Designing an antibody against a Methanobacterium methyltransferase

The target is a type 11 methyltransferase from Methanobacterium, possibly just one domain of it. The site is a lysine-rich surface of loops and the adjoining helices and strands.

Target sequence: MFENRKLKKIKKLNKKAAKPEFKSDEILKSLKLHENDRIADIGCGGGYFTFKFSKNVGKNGIVYAVDMELECLDYVKDEAQKQGIKNIETVLAEDGSLELENGLSLVFLRNVFHHIEDPVNYFKHLKQFLAPDGRIVIIDYKKTKKINFVNLFGHYTPEDEILSVMENSGYLLSEKFNFLSSQSFILFKNE

Starting antibody Fv: VH: EVKLEESGGGLVQPGGSMKLSCVASGITFGDYFVSWVRQSPEKGLEWVAEINKKSQDYATHYAASVKGRFTISRDDSKSSVYLQMNNLRPEDTGIYYCTTWKRSEPGTDYWGQGTSLTVSS VL: DIVLTQSPASLAVSLGQRATISCRASESPPDILPIERNWFQQRPGQPPKLLIYAASKLASGVPARFSGSGSGTDFSLNIHPMEEDDTAMYFCQQEYGAIITFGGGTKLEIK

A model of the two together, with the target as the first chain:
């Protein structure tokens, strides 16, 4: 009974991610994914981007669906098994310890950055998992002057804070996209 | 050196049962996806079943022609995969291969030499 | 289900010449699923061996005279120059989701 409520919440997350205003197809095109890419989807939720990454990287690529919520990871795993998808692995992110496989070509953080308590050390730690040409992708809400949920509950990160944290973590700005009206979309690479 | 060795084939009457085994050496078996593929003169190569790794809960998938009759399973501690075949039909006749692959070596597949199954009265 | 049709069923090619084997899927798989397209070689008395994966990538130890290509529902295997060791059966194969399908095979021999 209450298992159905959790499933409904997860499906709502996927429906929200699919809304036209978040421009998921434009985000995917901008990433210029390749076959055999090794991607970590940090804060994967119900797997909306996880499954799109899975299709783009092909059988020999891999997507690590990473989340703190076991219910989300169970949903992603079950859906992958139903579809026969073999290139998704789930990773439970516990407090203070994120362990990934090495050689990641892309680490994707959508609506996650504002939750990271010690972001400089977090991204310094992530460097060891990246391939030499690996990229970090950060999408997060900007602060706006309008009264809305994002501003009232502090679920945003000023864009200059993202840039400062990533520079101090040893990353270089690679590209910045401006087509998301309410969110920053910035790519970083290793120095 | 990597070896896959199938066993358990033979002659069986229609409606009968048989269990195939495949044992691997020279690899870390738990890292591999494992499939059964069969071959006959009439149908050529035909995928039968596949079993995933532990990290994917050993999820299984079957060809429509064998679903409900065949069960694939694995025991990573014995580096072995099995195919339990029930309610056998003449069209199940063929050479059965086990085959493995892993994502980190996409251009490399391993196959056994096959075990022969004949379903005939 | 999607059927793979190979052509020709049998092919004889002179040494040094070009052999081309075609494979056609009866329809496109669902757009949300990744597709993998492979070629296998099987010499007499041996199990199949991966030759081409991901439509165009050479498997380990496969010489550069083998190549694969394709788009849409059609993909092909090319051998140039043809050598005596290339006498074998060749099978195309497609994966989408949990479904794995082989073509009917092509017997390739020296003319």
């Amino acid at each position: 009974m209450f298992e159905n409520r959790k499933l409904k919440k997860i499906k709502k997350l996927n429906k929200k991610a699919a809304k036209p205003e978040f421009k998921s197809d434009e985000i995917l095109k901008s990433l210029k994914l390749h076959e055999n890419d090794r991607i970590a989807d940090i804060g994967c939720g119900g797997g909306y981007f996880t499954f799109k990454f899975s299709k783009n990287v092909g059988k020999n690529g891999i997507v690590y669906a990473v989340d703190m919520e076991l219910e989300c990871l169970d949903y992603v795993k079950d859906e992958a098994q139903k579809q026969g998808i073999k290139n998704i692995e789930t990773v439970l992110a516990e407090d203070g310890s994120l362990e990934l496989e090495n050689g990641l070509s892309l680490v994707f953080l959508r609506n996650v950055f504002h939750h990271i308590e010690d972001p400089v050390n977090y991204f310094k730690h992530l460097k060891q998992f990246l391939a030499p040409d690996g990229r970090i992708v950060i999408i997060d809400y900007k602060k706006t002057k309008k009264i809305n949920f994002v501003n009232l509950f502090g679920h945003y990160t000023p864009e200059d804070e993202i840039l400062s944290v990533m520079e101090n973590s040893g990353y270089l700005l690679s590209e910045k996209f401006n087509f998301l009206s309410s969110q920053s979309f910035i790519l970083f690479k290793n120095e | 050196e990597v070896k896959l060795e199938e066993s358990g084939g033979g002659l069986v009457q229609p409606g009968g049962s048989m269990k195939l085994s495949c044992v691997a050496s020279g690899i870390t078996f738990g890292d591999y996806f494992v499939s059964w593929v069969r071959q006959s003169p009439e149908k050529g190569l035909e995928w039968v079943a596949e079993i995933n790794k532990k990290s994917q809960d050993y999820a299984t998938h079957y060809a429509a022609s064998v679903k409900g009759r065949f069960t694939i399973s694995r025991d990573d501690s014995k580096s072995s995969v099995y195919l339990q075949m029930n309610n056998l039909r003449p069209e199940d006749t063929g050479i059965y291969y086990c085959t493995t692959w892993k994502r980190s070596e996409p251009g490399t597949d391993y196959w056994g030499q096959g075990t022969s199954l004949t379903v005939s009265s | 289900d999607i059927v793979l049709t190979q052509s020709p069923a049998s092919l004889a090619v002179s040494l040094g010449q070009r052999a081309t084997i075609s494979c056609r899927a009866s329809e496109s798989p669902p757009d949300i699923l990744p597709i993998e397209r492979n070629w296998f070689q099987q010499r007499p008395g041996q199990p199949p061996k991966l030759l081409i994966y991901a439509a165009s990538k050479l498997a380990s130890g496969v010489p550069a005279r083998f190549s694969g290509s394709g788009s849409g529902t059609d993909f092909s295997l090319n051998i140039h120059p043809m050598e005596e060791d290339d006498t074998a059966m060749y099978f195309c194969q497609q994966e989408y989701g949990a479904i794995i399908t082989f073509g009917g095979g092509t017997k390739l021999e020296i003319k």

H: and L: mark the antibody's heavy and light chains, each numbered sequentially, and residues without a prefix belong to the target. All structures and binding changes here come from computation, not experiment. Each step tests a mutation on the incumbent, the best design so far.

1. Is H:Asp57→Gln predicted to raise binding? No, it lowers it. In CDR-H2, the aspartate forms a salt bridge with Lys77 and a hydrogen bond to Gln81. Neutral glutamine only grazes Lys77, and H:Gln56 and H:His61 also lose their hydrogen bonds to Gln81. The negative charge probably anchors this stretch, and the aspartate stays.

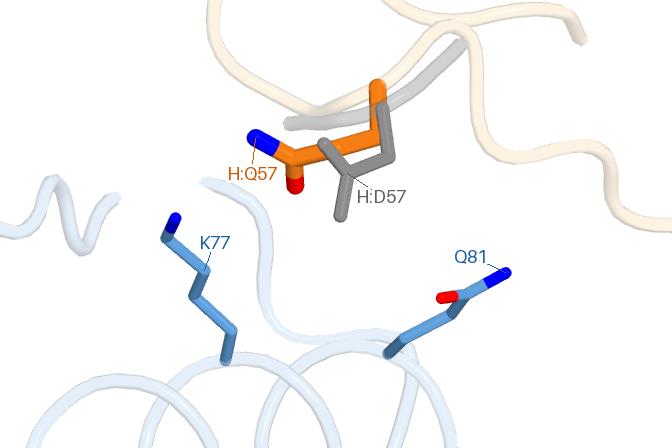
H:Asp57→Gln beside Lys77 and Gln81, with the old side chain gray, the new one orange and target residues blue. The close-ups each come from a single predicted structure, whose polar contacts are dashed; the discussion ignores those that don't recur across predictions.

2. A quick check on L:Gly97→Leu: predicted gain, loss or wash? A large loss. This CDR-L3 glycine lightly touches Gln83, Gly84 and Lys86. With leucine, the antibody cannot be placed reliably, so its contacts cannot be read. The loop may need glycine's small size or backbone freedom, and the glycine is kept.

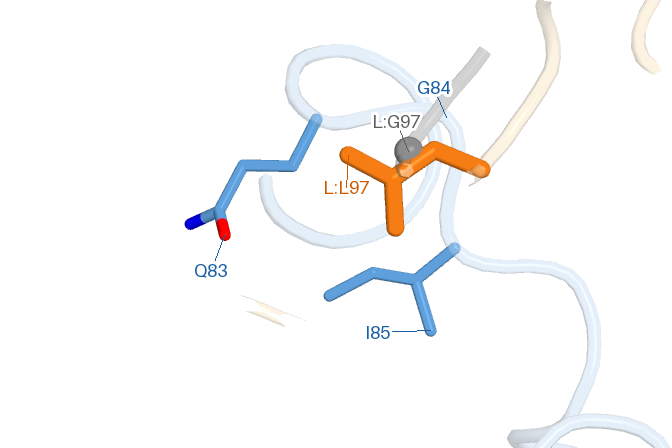
L:Gly97→Leu with Gln83, Gly84 and Ile85.

3. What is the expected affinity change for H:Gln56→Asn? A decrease. The CDR-H2 glutamine hydrogen-bonds to the backbone of Lys86 and Ile88, while its own backbone bonds to Gln81. Asparagine merely brushes Gln81 and Ile88, and H:Ser55 loses its bond to Glu89. The same amide, one carbon shorter, apparently cannot reach, so glutamine remains.

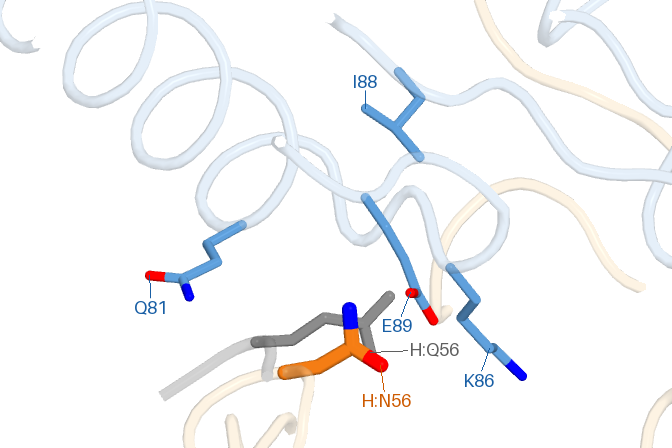
H:Gln56→Asn with Gln81, Lys86, Ile88 and Glu89.

4. Would the L:Leu33→Arg variant be preferred over the incumbent? Yes, it is predicted to bind better. The CDR-L1 leucine rests against Gln83 and Ile85, with a backbone hydrogen bond to Lys55. Arginine gives up that bond but keeps the packing and hydrogen-bonds to both the side chain and backbone of Gln83. L:Asp31 gains a salt bridge with Lys55, though H:Asp57 loses its bond to Gln81. A long stem with a polar tip seems to serve both packing and bonding. This variant becomes the incumbent.

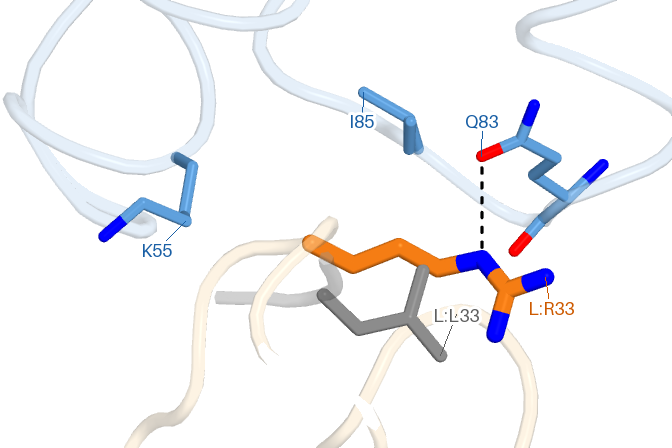
L:Leu33→Arg with Lys55, Gln83 and Ile85.

5. Would swapping the incumbent for the H:Asn52→Phe variant improve predicted binding? Yes, it is an improvement. Asparagine in CDR-H2 scarcely reaches Lys86, whereas phenylalanine packs against Gly84 and Lys86. Glycine's exposed backbone and lysine's hydrocarbon stem plausibly make a good seat for a ring. H:Asp57 regains its bond to Gln81 and L:Tyr53 meets Asn60. The gain comes even though H:Gln56 and H:Arg103 lose hydrogen bonds to the target backbone and H:Arg103 moves near the like charge of Arg38. The phenylalanine is carried forward.

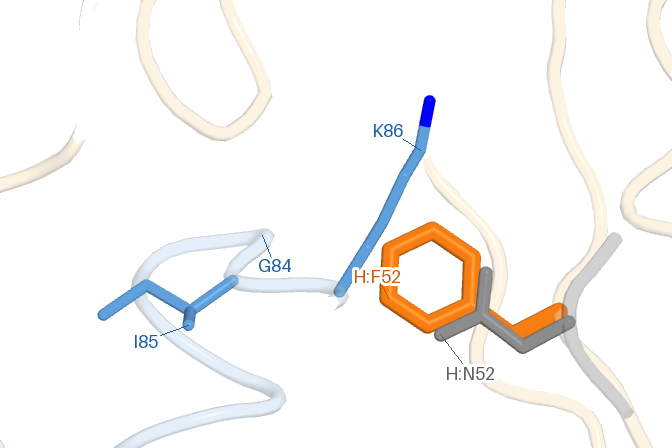
H:Asn52→Phe with Gly84, Ile85 and Lys86.

6. Is L:Lys57→Leu predicted to raise binding? No, binding is flat. The CDR-L2 lysine only skims Glu35 and Asn36, and leucine makes no lasting contact. There seems to be little to lose at this edge, and the incumbent stands.

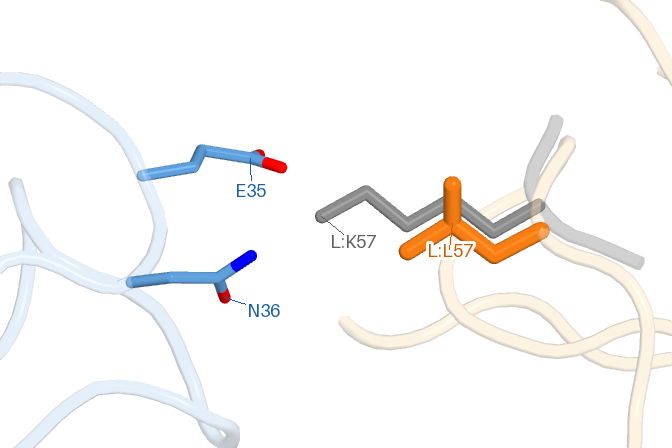
L:Lys57→Leu with Glu35 and Asn36.

7. Is L:Pro34→Ser a predicted gain, loss or wash? A wash. The CDR-L1 proline lies against Ser54, Lys55 and Gly58, while serine keeps only Lys55. The extra packing apparently counts for little, but with nothing gained, proline stays.

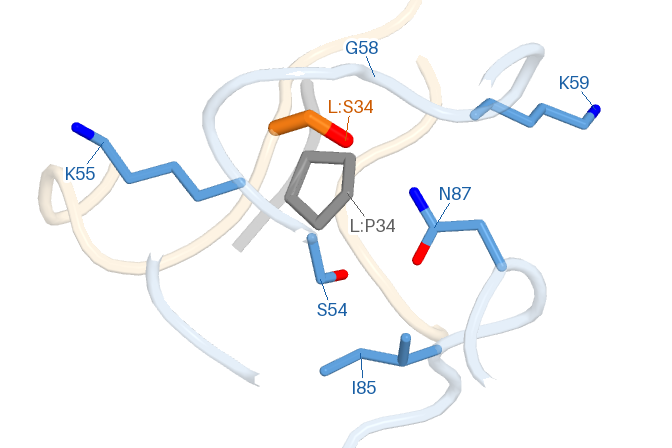
L:Pro34→Ser with Ser54, Lys55, Gly58 and nearby target residues.

8. What affinity change is expected from L:Lys57→Arg? None to speak of. Like lysine, arginine makes only glancing contact with Glu35 and Asn36. An opposite charge nearby does not guarantee a salt bridge, and the lysine is retained.

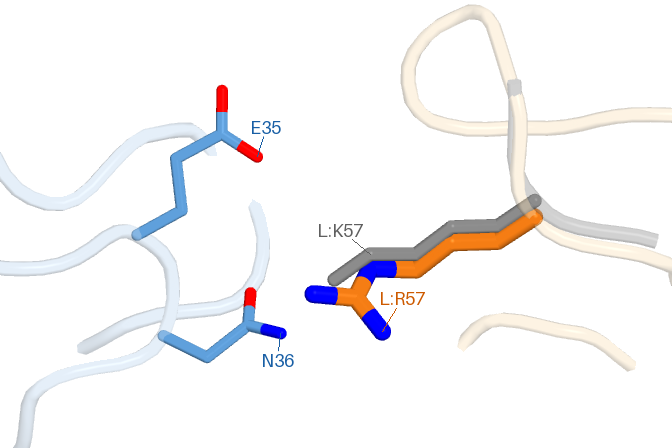
L:Lys57→Arg with Glu35 and Asn36.

9. Would the H:Ser55→Tyr variant be preferred over the incumbent? No, neither is predicted to bind better. The CDR-H2 serine hydrogen-bonds to Glu89. Tyrosine instead packs against Glu89, bonds to the side chain and backbone of Thr90, and reaches Lys77 through its own backbone. H:Arg103 gains a salt bridge with Glu89, but H:Lys53 loses its own, and H:Gln56 lets go of the Lys86 backbone. These exchanges may cancel out, and serine stays.

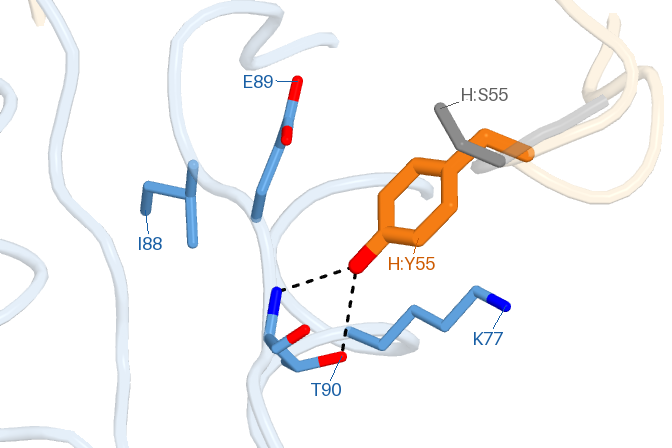
H:Ser55→Tyr with Lys77, Ile88, Glu89 and Thr90.

10. Would swapping the incumbent for the H:Arg103→Glu variant improve predicted binding? No, it is a setback. The CDR-H3 arginine packs against Asn60 and Ile62 but lies close to Arg38. Glutamate removes that like-charge pairing, yet forms no salt bridge with Arg38 and keeps only Ile62. New packing between H:Trp101 and Lys86 does not make up the difference. Arginine's reach may matter more than the repulsion, and it is kept.

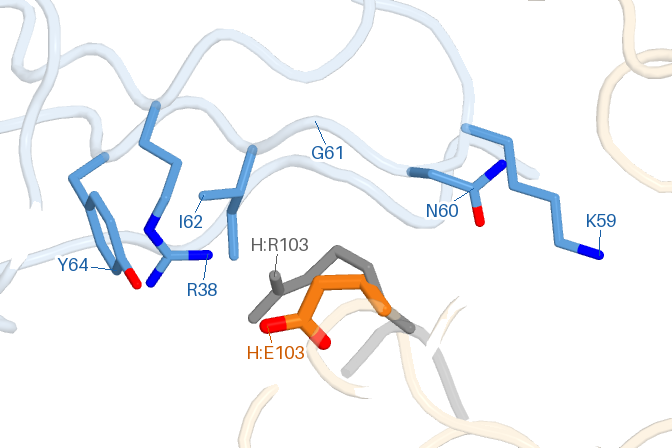
H:Arg103→Glu with Arg38, Asn60, Ile62 and nearby target residues.

11. Is L:Gly97→Arg predicted to raise binding? No, it lowers it. Where glycine brushes Gln83 and Gly84, arginine packs against Gln83. However, L:Arg33 loses both packing and a hydrogen bond there, and L:Pro34 loses Ser54. The added bulk seems to displace a better-placed neighbor, so glycine remains.

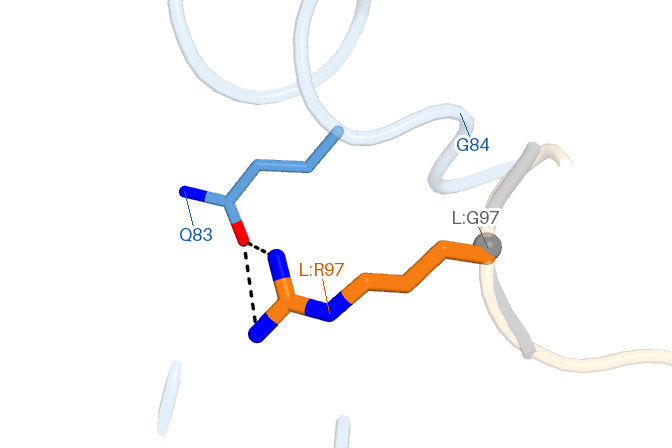
L:Gly97→Arg with Gln83 and Gly84.

12. Is H:Lys53→Ile a predicted gain, loss or wash? A gain. The CDR-H2 lysine forms a salt bridge with Glu89, which isoleucine hardly touches, so this position's own contacts do not explain the result. Elsewhere, H:Gln56 gains hydrogen bonds to Glu89 and the Ile88 backbone, while H:Arg103 bonds to the Gly61 backbone and moves clear of Arg38. An exposed salt bridge can be worth little, and removing this one may let the neighbors settle better. This variant is the new incumbent.

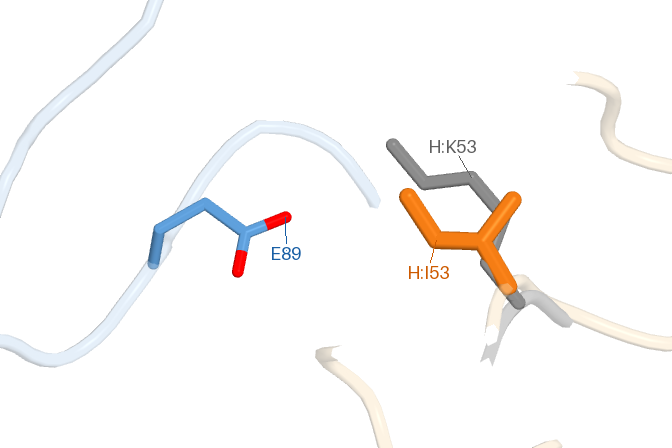
H:Lys53→Ile with Glu89.

13. What is the expected affinity change for L:Gly97→Leu, now on the current incumbent? A decrease. This time the complex can be modelled, and leucine only grazes Ile85 along with glycine's partners, Gln83 and Gly84. L:Arg33 loses its packing on Gln83, L:Pro34 loses Ser54, and H:Arg103 loses its bond to Gly61. As with arginine, bulk here appears to disturb CDR-L1, and glycine stays.

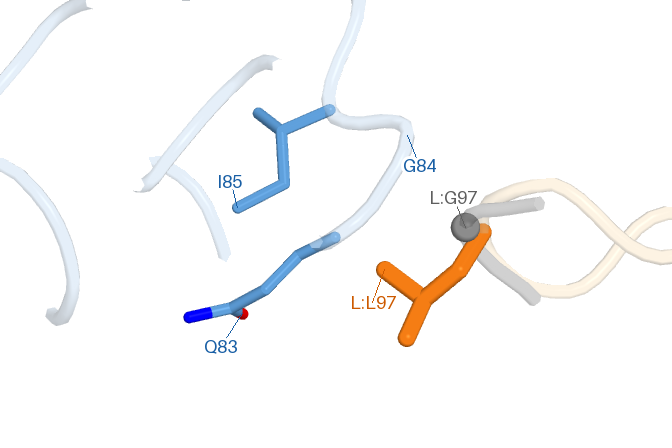
L:Gly97→Leu with Gln83, Gly84 and Ile85.

14. Would the H:Phe52→Glu variant be preferred over the incumbent? No, the incumbent is predicted to bind better. Glutamate keeps the packing against Lys86 but forms no salt bridge with it and loses Gly84. H:Gln56 sheds its hydrogen bonds to Gln81, Ile88 and Glu89, which new contacts from H:Thr60, H:His61 and H:Arg103 do not offset. Lys86 already pairs with H:Glu50 and L:Glu95, so it probably has more use for a ring than for another acid. Phenylalanine is retained.

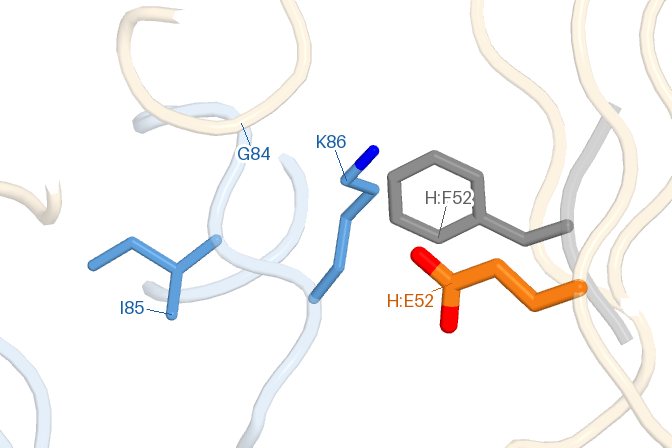
H:Phe52→Glu with Gly84, Ile85 and Lys86.

The best design overall comes from step 12 and carries L:Leu33→Arg + H:Asn52→Phe + H:Lys53→Ile. It is predicted to bind far better than the starting antibody, and its interface is modelled with confidence.

Final sequence: VH: EVKLEESGGGLVQPGGSMKLSCVASGITFGDYFVSWVRQSPEKGLEWVAEIFIKSQDYATHYAASVKGRFTISRDDSKSSVYLQMNNLRPEDTGIYYCTTWKRSEPGTDYWGQGTSLTVSS VL: DIVLTQSPASLAVSLGQRATISCRASESPPDIRPIERNWFQQRPGQPPKLLIYAASKLASGVPARFSGSGSGTDFSLNIHPMEEDDTAMYFCQQEYGAIITFGGGTKLEIK

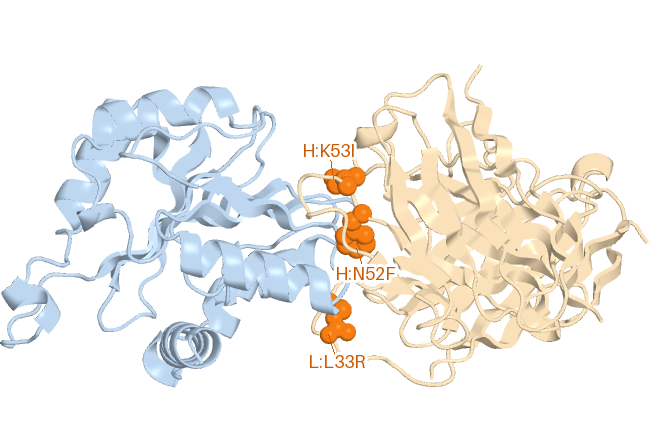
The whole final complex, with the target pale blue, the antibody pale orange and the side chains that differ from the start as orange spheres.

Against this target, the predictions favor acids that pair with its lysines: H:Asp57 with Lys77, L:Asp31 with Lys55, H:Glu50 with Lys86, and L:Glu95 with both Lys59 and Lys86. Aromatic rings also cover the lysines, H:Trp101 on Lys59 and H:Phe33 on Lys86, though of all these positions only H:57 is tested directly. The predictions further favor a ring at H:52 over Gly84 and Lys86, and isoleucine over lysine at H:53. Long polar side chains do best at three places: glutamine at H:56 for the Lys86 and Ile88 backbone and Glu89, arginine at L:33 for Gln83 and Ile85, and arginine at H:103 for Asn60 through Ile62.

The substitutions tried at L:34, L:57 and H:55 make little predicted difference. The predictions argue against adding bulk at L:Gly97, shortening H:Gln56, neutralizing H:Asp57, or placing glutamate at H:52 or H:103 merely because a positive charge lies nearby.